# Side-chain changes in a minibinder against a Leptospira YdhG-like protein

The binder covers a surface of β-strands and adjoining loops on a YdhG-like domain-containing protein from Leptospira. This surface presents tyrosine, methionine and tryptophan side chains alongside polar groups and several positively charged residues. The binder is a 90-residue helical protein that lays its third helix against the site. All structures and effects described here are computational predictions, and real binding may differ.

Target sequence: MYLFSFIPIPTFIMSSEIYHYIDSQSSIRKERLLSLRTWLIDTFPGIQESMKYKMPTYQLDENWISFASQKNHISIYLCRPDSLKELKKKFPTLLFGKACLNVRDKDSFPLKVIQSSIRSALKPKAKLRIPNEKAESRRKSISKKLFETKSAYRKK

Starting binder sequence: DILEKHEELQEFVAELVAKARKMKDETGNAEFAEILAKAEELQKKLSAYIGKLKAAGAEENDETNRVYDDFMHSHLVLAHKTESVAKALQ

In silico complex, binder last:
């Protein structure tokens, strides 16, 4: 482990912080958060795990979710509000913000539907990772030339 | 203590709004305009949460939780946007 001792490795530090965060929770919170974390890591290759504003955060490309242990509940924040549509329909007695789900300790934890909402939030856009990257690149090149704006700053 | 921490964050957000506005005005870059819009949204949501803290302290109820969640979501949205812009400028 000499290499890891001499080189700062952000992934190691972030994993250690998140493990400590979850491990320090009450029994019910720890179980719920671990089930989500384990599923996220197992389900989404390349997902980035980090600590943002003291919350475990999981990011895949531009999509993200965060979860936090609050006073009496778990909060799950999602990048897209529409990802909660099915969960709101099936479990209307749970507490929702615009793009947030709160599950109190006394509430049931509908893991499969929560996982479905998270999968929806982390799902690539319809044109994500287009297998024909050449066709996509040509179309973007033409678009860029005709409708160039200052809105996109890119490093070549 | 909780109130004080959030009032300190409010000062930081105000500085960020000012900086984002300056960068938008100087560069005309739509990315800084978007950061400004998201920072202003966070400022609004944080102000609402601070109002809840002043009125009732950290009282746990559905309305206070929703106001906190909207603030925290706005915070996360801004964090992801600023990170994305910072990476693009590197």

Each candidate is made from, and compared with, the current lead, which is initially the starting design. All changes are in the binder.

## p.Ala30His + p.Asp69Arg

Ala30 in helix 2 has no steady contact with the target. Asp69 in helix 3 hydrogen-bonds to target Tyr77 and Asn102 and rests against Tyr77 and Cys100. Together, the changes are expected to reduce affinity greatly and are not kept. The candidate cannot be placed reliably on the target. A long, positive arginine may fit poorly where aspartate sat, although its effect cannot be separated from that of binder His30.

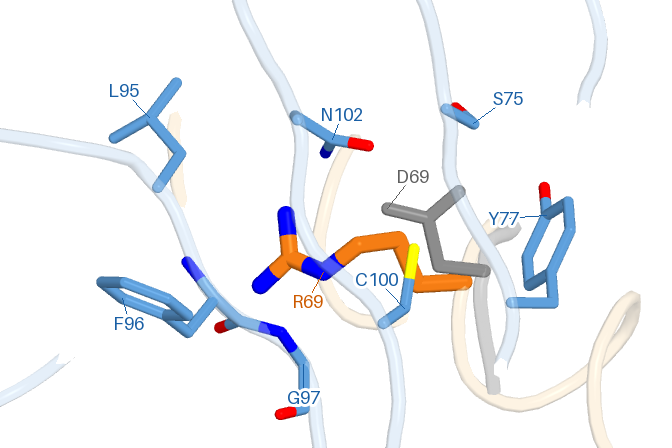
p.Asp69Arg overlaid on the earlier pose near target Tyr77, Cys100 and Asn102, with the old side chain gray, the new one orange and target residues blue. These views use one predicted model apiece and draw its polar contacts as dashes; the description keeps to bonds found in a majority of the models.

## p.Leu76Phe

Leu76 in helix 3 nestles among target Tyr53, Met55, Trp64 and Tyr77. Phenylalanine here is expected to reduce affinity sharply, so leucine stays. No dependable binding arrangement emerges. Although the patch is hydrophobic, a broad, rigid ring is probably the wrong shape for it.

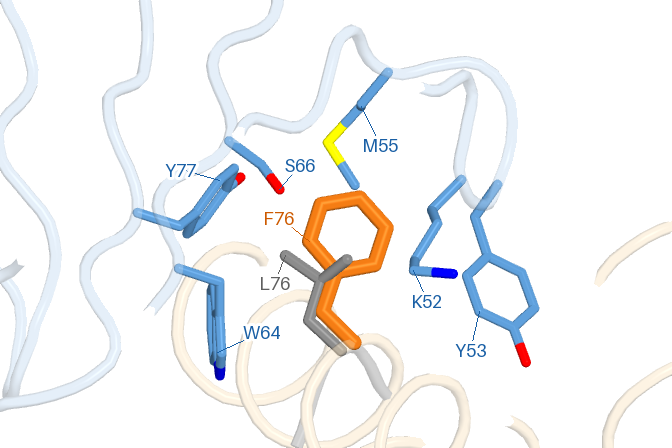
p.Leu76Phe overlaid on the earlier pose among target Tyr53, Met55, Trp64 and Tyr77.

## p.Asp69Ala

This candidate changes only Asp69, the hydrogen-bonding partner of target Tyr77 and Asn102. A large reduction in affinity is expected, and the current lead stands. The binder's position on the target becomes uncertain. Alanine's side chain cannot form hydrogen bonds, which suggests that the starting interface depends on this polar anchor.

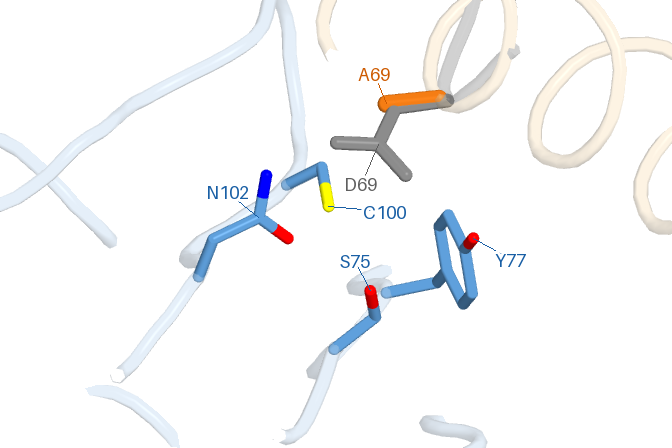
p.Asp69Ala overlaid on the earlier pose beside target Ser75, Tyr77, Cys100 and Asn102.

## p.Tyr68Phe

Tyr68 in helix 3 only grazes target Gln70 and Tyr77. Removing its hydroxyl is expected to leave affinity about the same, and the candidate is not adopted. The binder shifts, but phenylalanine brushes the same residues, so the hydroxyl appears to contribute little in this setting.

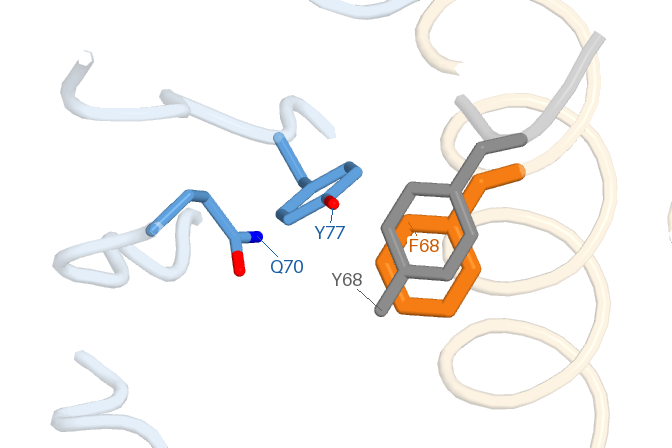
p.Tyr68Phe with target Gln70 and Tyr77.

## p.Glu83Lys

Glu83, toward the end of helix 3, forms a salt bridge with target Lys52. Reversing its charge is expected to reduce affinity substantially, and glutamate is retained. The binder moves, and its new lysine lies close to target Lys52. Replacing attraction with repulsion is the likely cause.

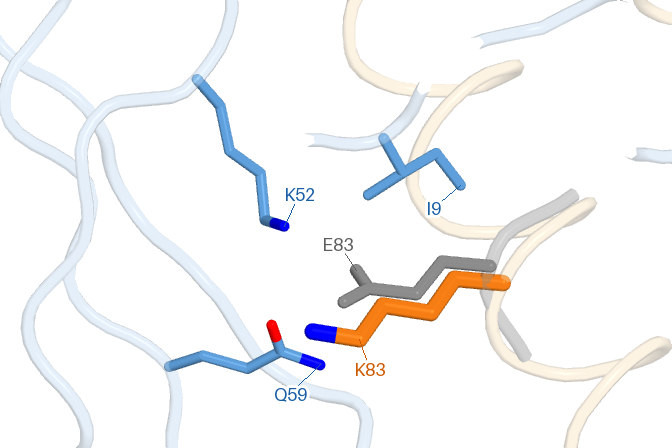
p.Glu83Lys near target Ile9, Lys52 and Gln59, with the old binder overlaid on the new pose.

## p.His75Phe

His75 in helix 3 leans against target Tyr53. Phenylalanine is expected to enhance affinity, and this candidate becomes the current lead. The binder adopts a different pose, in which the new ring meets target Pro8 as well as Tyr53. A less polar ring may suit these neighbours, though the gain could also come from the wider rearrangement.

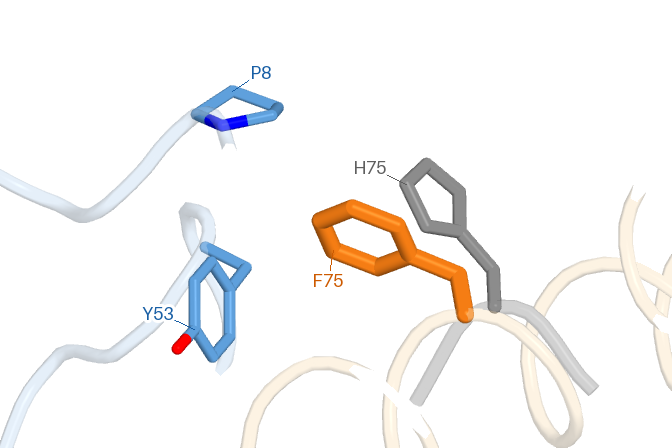
p.His75Phe with target Pro8 and Tyr53.

## p.Glu83Gln + p.Gln90Asp

Glu83 pairs with target Lys52, while Gln90, at the binder's C-terminus, has no lasting target contact. The combination is expected to reduce affinity greatly and is discarded.

Binder Gln83 only skims target Lys52 and Gln59, and Asp90 finds no steady partner. As the pose shifts, binder Asp62 loses a salt bridge to target Arg104, and binder Asp69 and Asp70 lose hydrogen bonds to target Ser75 and the Lys98 backbone, respectively. Neutralizing position 83 may loosen the helix in this design, but neither change is tested alone.

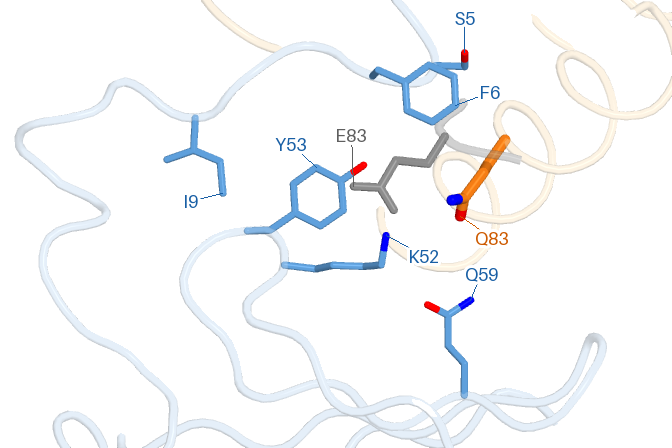
p.Glu83Gln near target Lys52, Tyr53 and Gln59.

## p.Leu16Val + p.Met72Lys

Leu16 in helix 1 touches target Phe6, and Met72 in helix 3 lies against target Met55 and Tyr77. Reduced affinity is expected for this pair, so the current lead is unchanged.

In the shifted complex, binder Val16 meets target Leu146, while binder Lys72 keeps target Tyr77 but loses Met55. The bridge from binder Asp62 to target Arg104 also disappears. Putting a charge on a hydrophobic patch is a plausible cost, although the shorter side chain at position 16 may contribute.

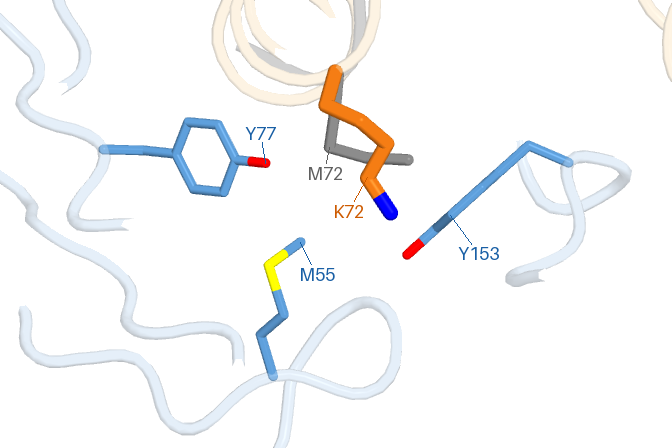
p.Met72Lys near target Met55, Tyr77 and Tyr153, with the old binder overlaid on the new pose.

## p.Tyr49Lys + p.Tyr68Phe

Tyr49 in helix 2 makes no consistent target contact, and Tyr68 lightly touches target Gln70 and Tyr77. These changes are expected to enhance affinity greatly, and both pass into the current lead.

Binder Lys49 still has no steady partner, and Phe68 merely grazes target Tyr77. The pose shifts, however, and helix 1 gains contacts: binder Lys5 hydrogen-bonds to target Gln70, and binder Glu8 lies against target Lys54 in a salt bridge. Meanwhile, binder Asp69 gives up its bond to target Ser75, and binder His73 leaves target Tyr77.

The changed residues' own contacts do not explain the gain, which may come from the engagement of helix 1. Because p.Tyr68Phe alone is neutral in an earlier design and p.Tyr49Lys is not isolated, neither can take sole credit.

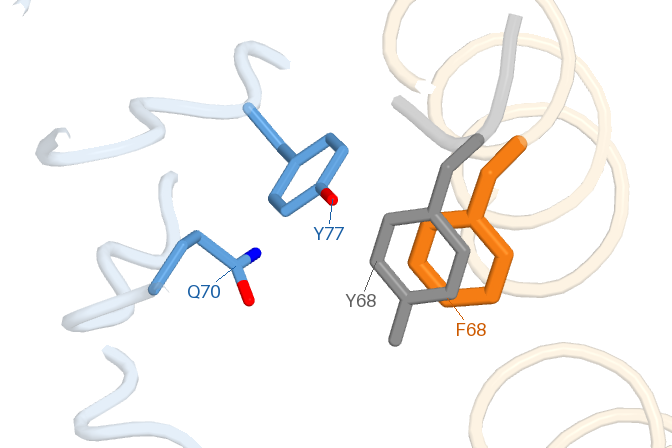
p.Tyr68Phe beside target Gln70 and Tyr77.

## p.Glu83Ile

In the current lead, Glu83 bridges to target Lys52 and hydrogen-bonds to target Gln59. With isoleucine, expected affinity is essentially unchanged, and the change is not carried forward. The new side chain makes only glancing contact with target Lys52. The salt bridge seems dispensable here, perhaps because the added helix 1 contacts help hold the binder.

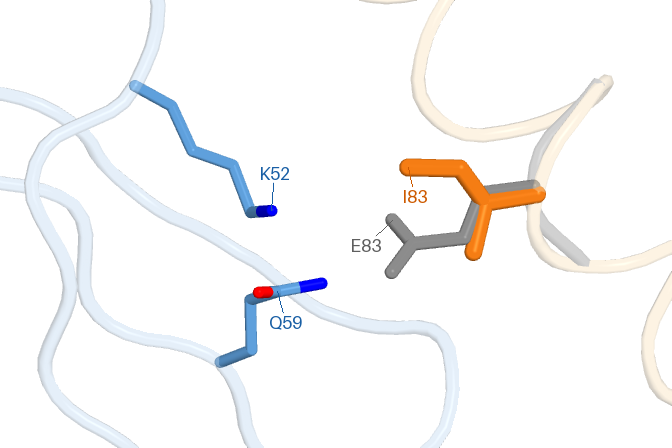
p.Glu83Ile with target Lys52 and Gln59.

## p.Asn65Asp

Asn65 in helix 3 sits against the target's His73. Aspartate is expected to have little effect on affinity, and asparagine remains. The same contact persists, suggesting that it depends more on size and shape, which these side chains share, than on charge.

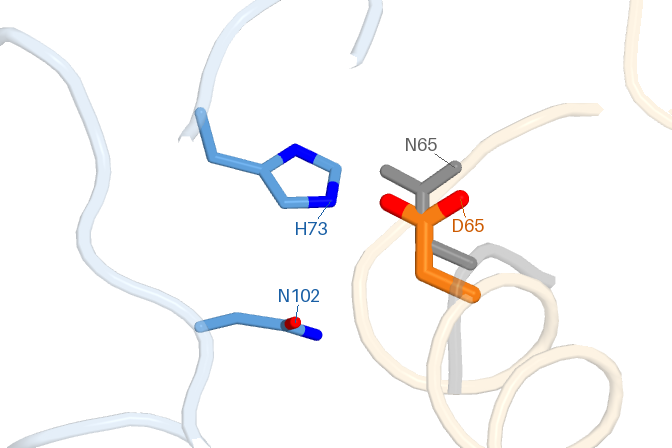
p.Asn65Asp with target His73 and Asn102.

## p.Asp69Ala in the current lead

Asp69 still hydrogen-bonds to target Tyr77 and Asn102 and touches Cys100. This time alanine is expected to leave affinity roughly level, and the current lead stays.

Alanine scarcely reaches those residues, but other contacts form. The backbone of binder Asn65 bonds to target Asn102, and binder Asp70 and His73 settle against target Gly97 and Tyr77, respectively. Binder Glu60 parts from target Lys71. This interface seems able to compensate for a loss that the starting design cannot absorb.

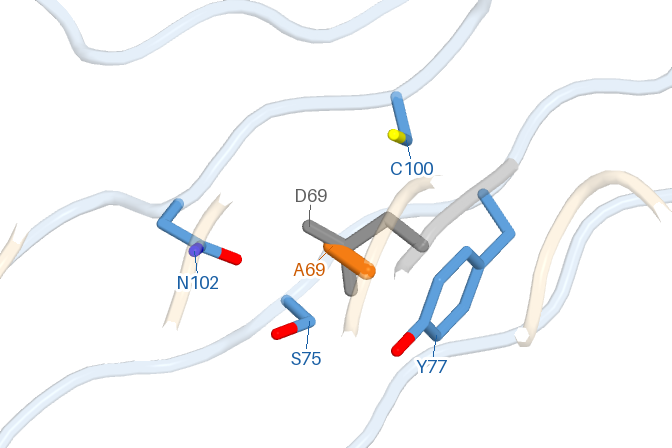
p.Asp69Ala with target Ser75, Tyr77, Cys100 and Asn102.

## p.Asp69Glu

This change lengthens the acidic side chain that bonds to target Tyr77 and Asn102. It is expected to reduce affinity and is set aside. Glutamate keeps the contacts with target Tyr77 and Cys100 but bonds to Ser75 in place of Asn102. Since alanine is tolerated in the same design, the difficulty is more likely the extra length than the lost bond.

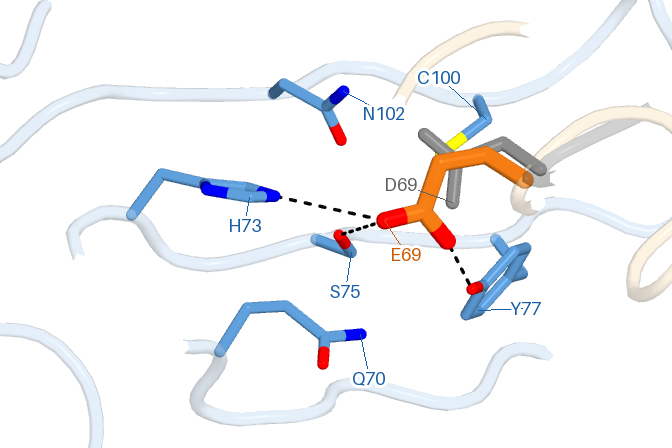
p.Asp69Glu near target Ser75, Tyr77, Cys100 and Asn102.

## p.Leu76Lys

Leu76 occupies the patch formed by target Tyr53, Met55, Trp64 and Tyr77. No appreciable change in affinity is expected with lysine, and leucine is kept. Lysine loses target Tyr53 but stays against the others and hydrogen-bonds to target Ser66. Its flexible hydrocarbon stem probably substitutes for leucine while its amine finds a polar partner, an option that phenylalanine lacks. The two replacements are, however, tested in different designs.

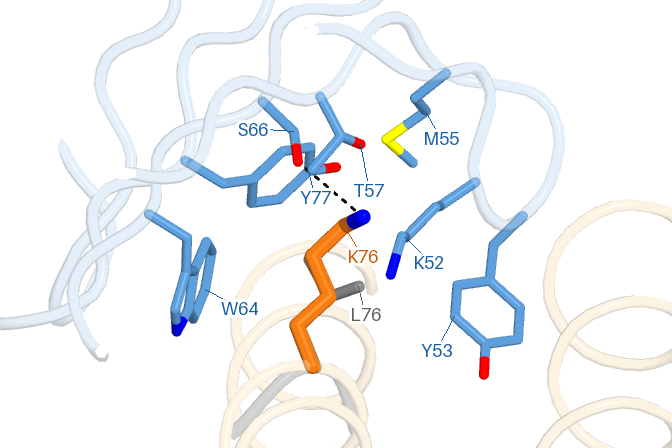
p.Leu76Lys among target Tyr53, Met55, Trp64, Ser66 and Tyr77.

## p.Asp69Asn + p.Phe75His

Binder Asp69 bonds to target Tyr77 and Asn102, and binder Phe75 now rests on target Tyr53 alone. The pair is expected to preserve affinity at about the same level and does not replace the current lead.

Asparagine and histidine keep their predecessors' contacts. Elsewhere, binder Arg66 bonds to the backbone of target Phe96, binder His73 meets target Tyr77, and binder Glu60 loses target Lys71. The charge at position 69 appears unnecessary here, and phenylalanine's earlier advantage may depend on the pose, though the changes could offset each other.

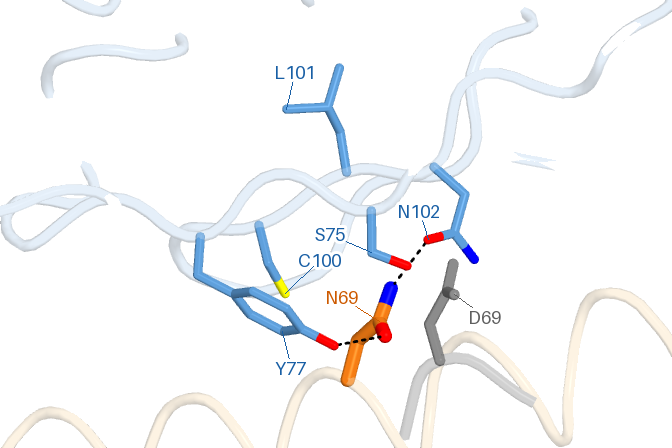
p.Asp69Asn near target Ser75, Tyr77, Cys100 and Asn102.

## p.Asp62Glu

Asp62, early in helix 3, touches target Leu95 and forms a salt bridge with target Arg104. Affinity is expected to hold steady with glutamate, and the change is not taken up. These interactions survive, so this edge of the site probably has room for either acid.

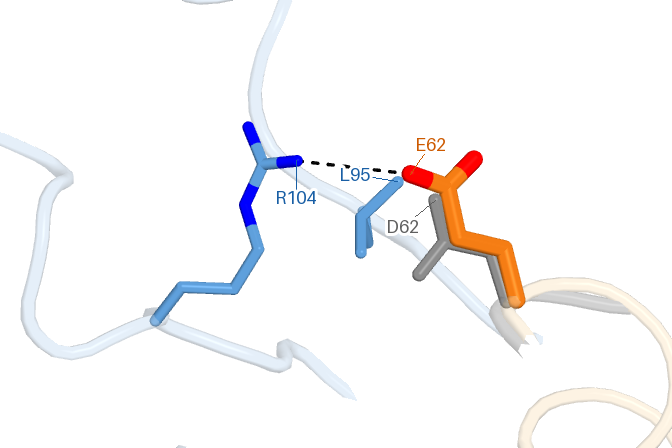
p.Asp62Glu near target Leu95 and Arg104, with the old binder overlaid on the new pose.

## The final design

The best design overall carries p.Tyr49Lys + p.Tyr68Phe + p.His75Phe. Together these changes are expected to enhance affinity greatly over the starting design, and the interface is predicted with confidence.

Final binder sequence: DILEKHEELQEFVAELVAKARKMKDETGNAEFAEILAKAEELQKKLSAKIGKLKAAGAEENDETNRVFDDFMHSFLVLAHKTESVAKALQ

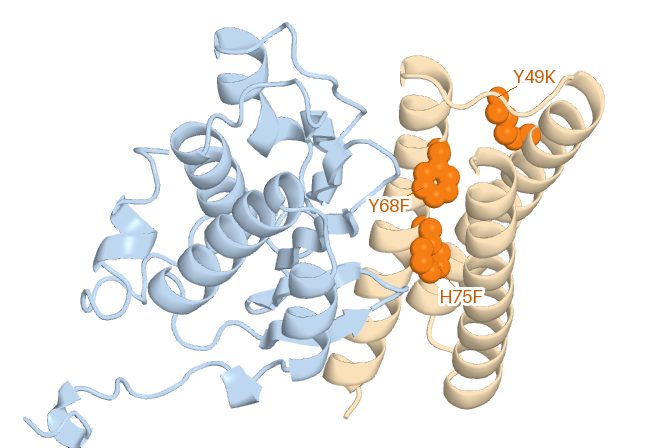
The final complex, with the target pale blue, the binder pale orange and side chains that differ from the start shown as orange spheres.

## What this target wants from a binder

The predictions favor a helix that presents nonpolar side chains to target Tyr53, Met55, Trp64 and Tyr77. Binder Met72, Phe75, Leu76 and Ala79 fill this role. Position 76 suits an aliphatic chain, including lysine's in the final design, and position 75 suits an aromatic ring.

Around this core, they favor a short hydrogen-bonding residue at binder position 69, facing target Tyr77 and Asn102. Binder Asp70 and His73 bond to the target backbone, and binder His80 to target Gln59. Acidic residues at binder positions 8, 62 and 83 meet target Lys54, Arg104 and Lys52, respectively. The largest predicted gain accompanies new helix 1 contacts, after which the polar side chain at either 69 or 83 can be given up.

The predictions disfavor a longer side chain at binder position 69, a bulky ring at 76 and a positive charge at 83. Lysine at 72 is also suspect, though it is tested only alongside another change. Tolerance depends on the rest of the interface, so a change that is harmless in one design may be costly in another.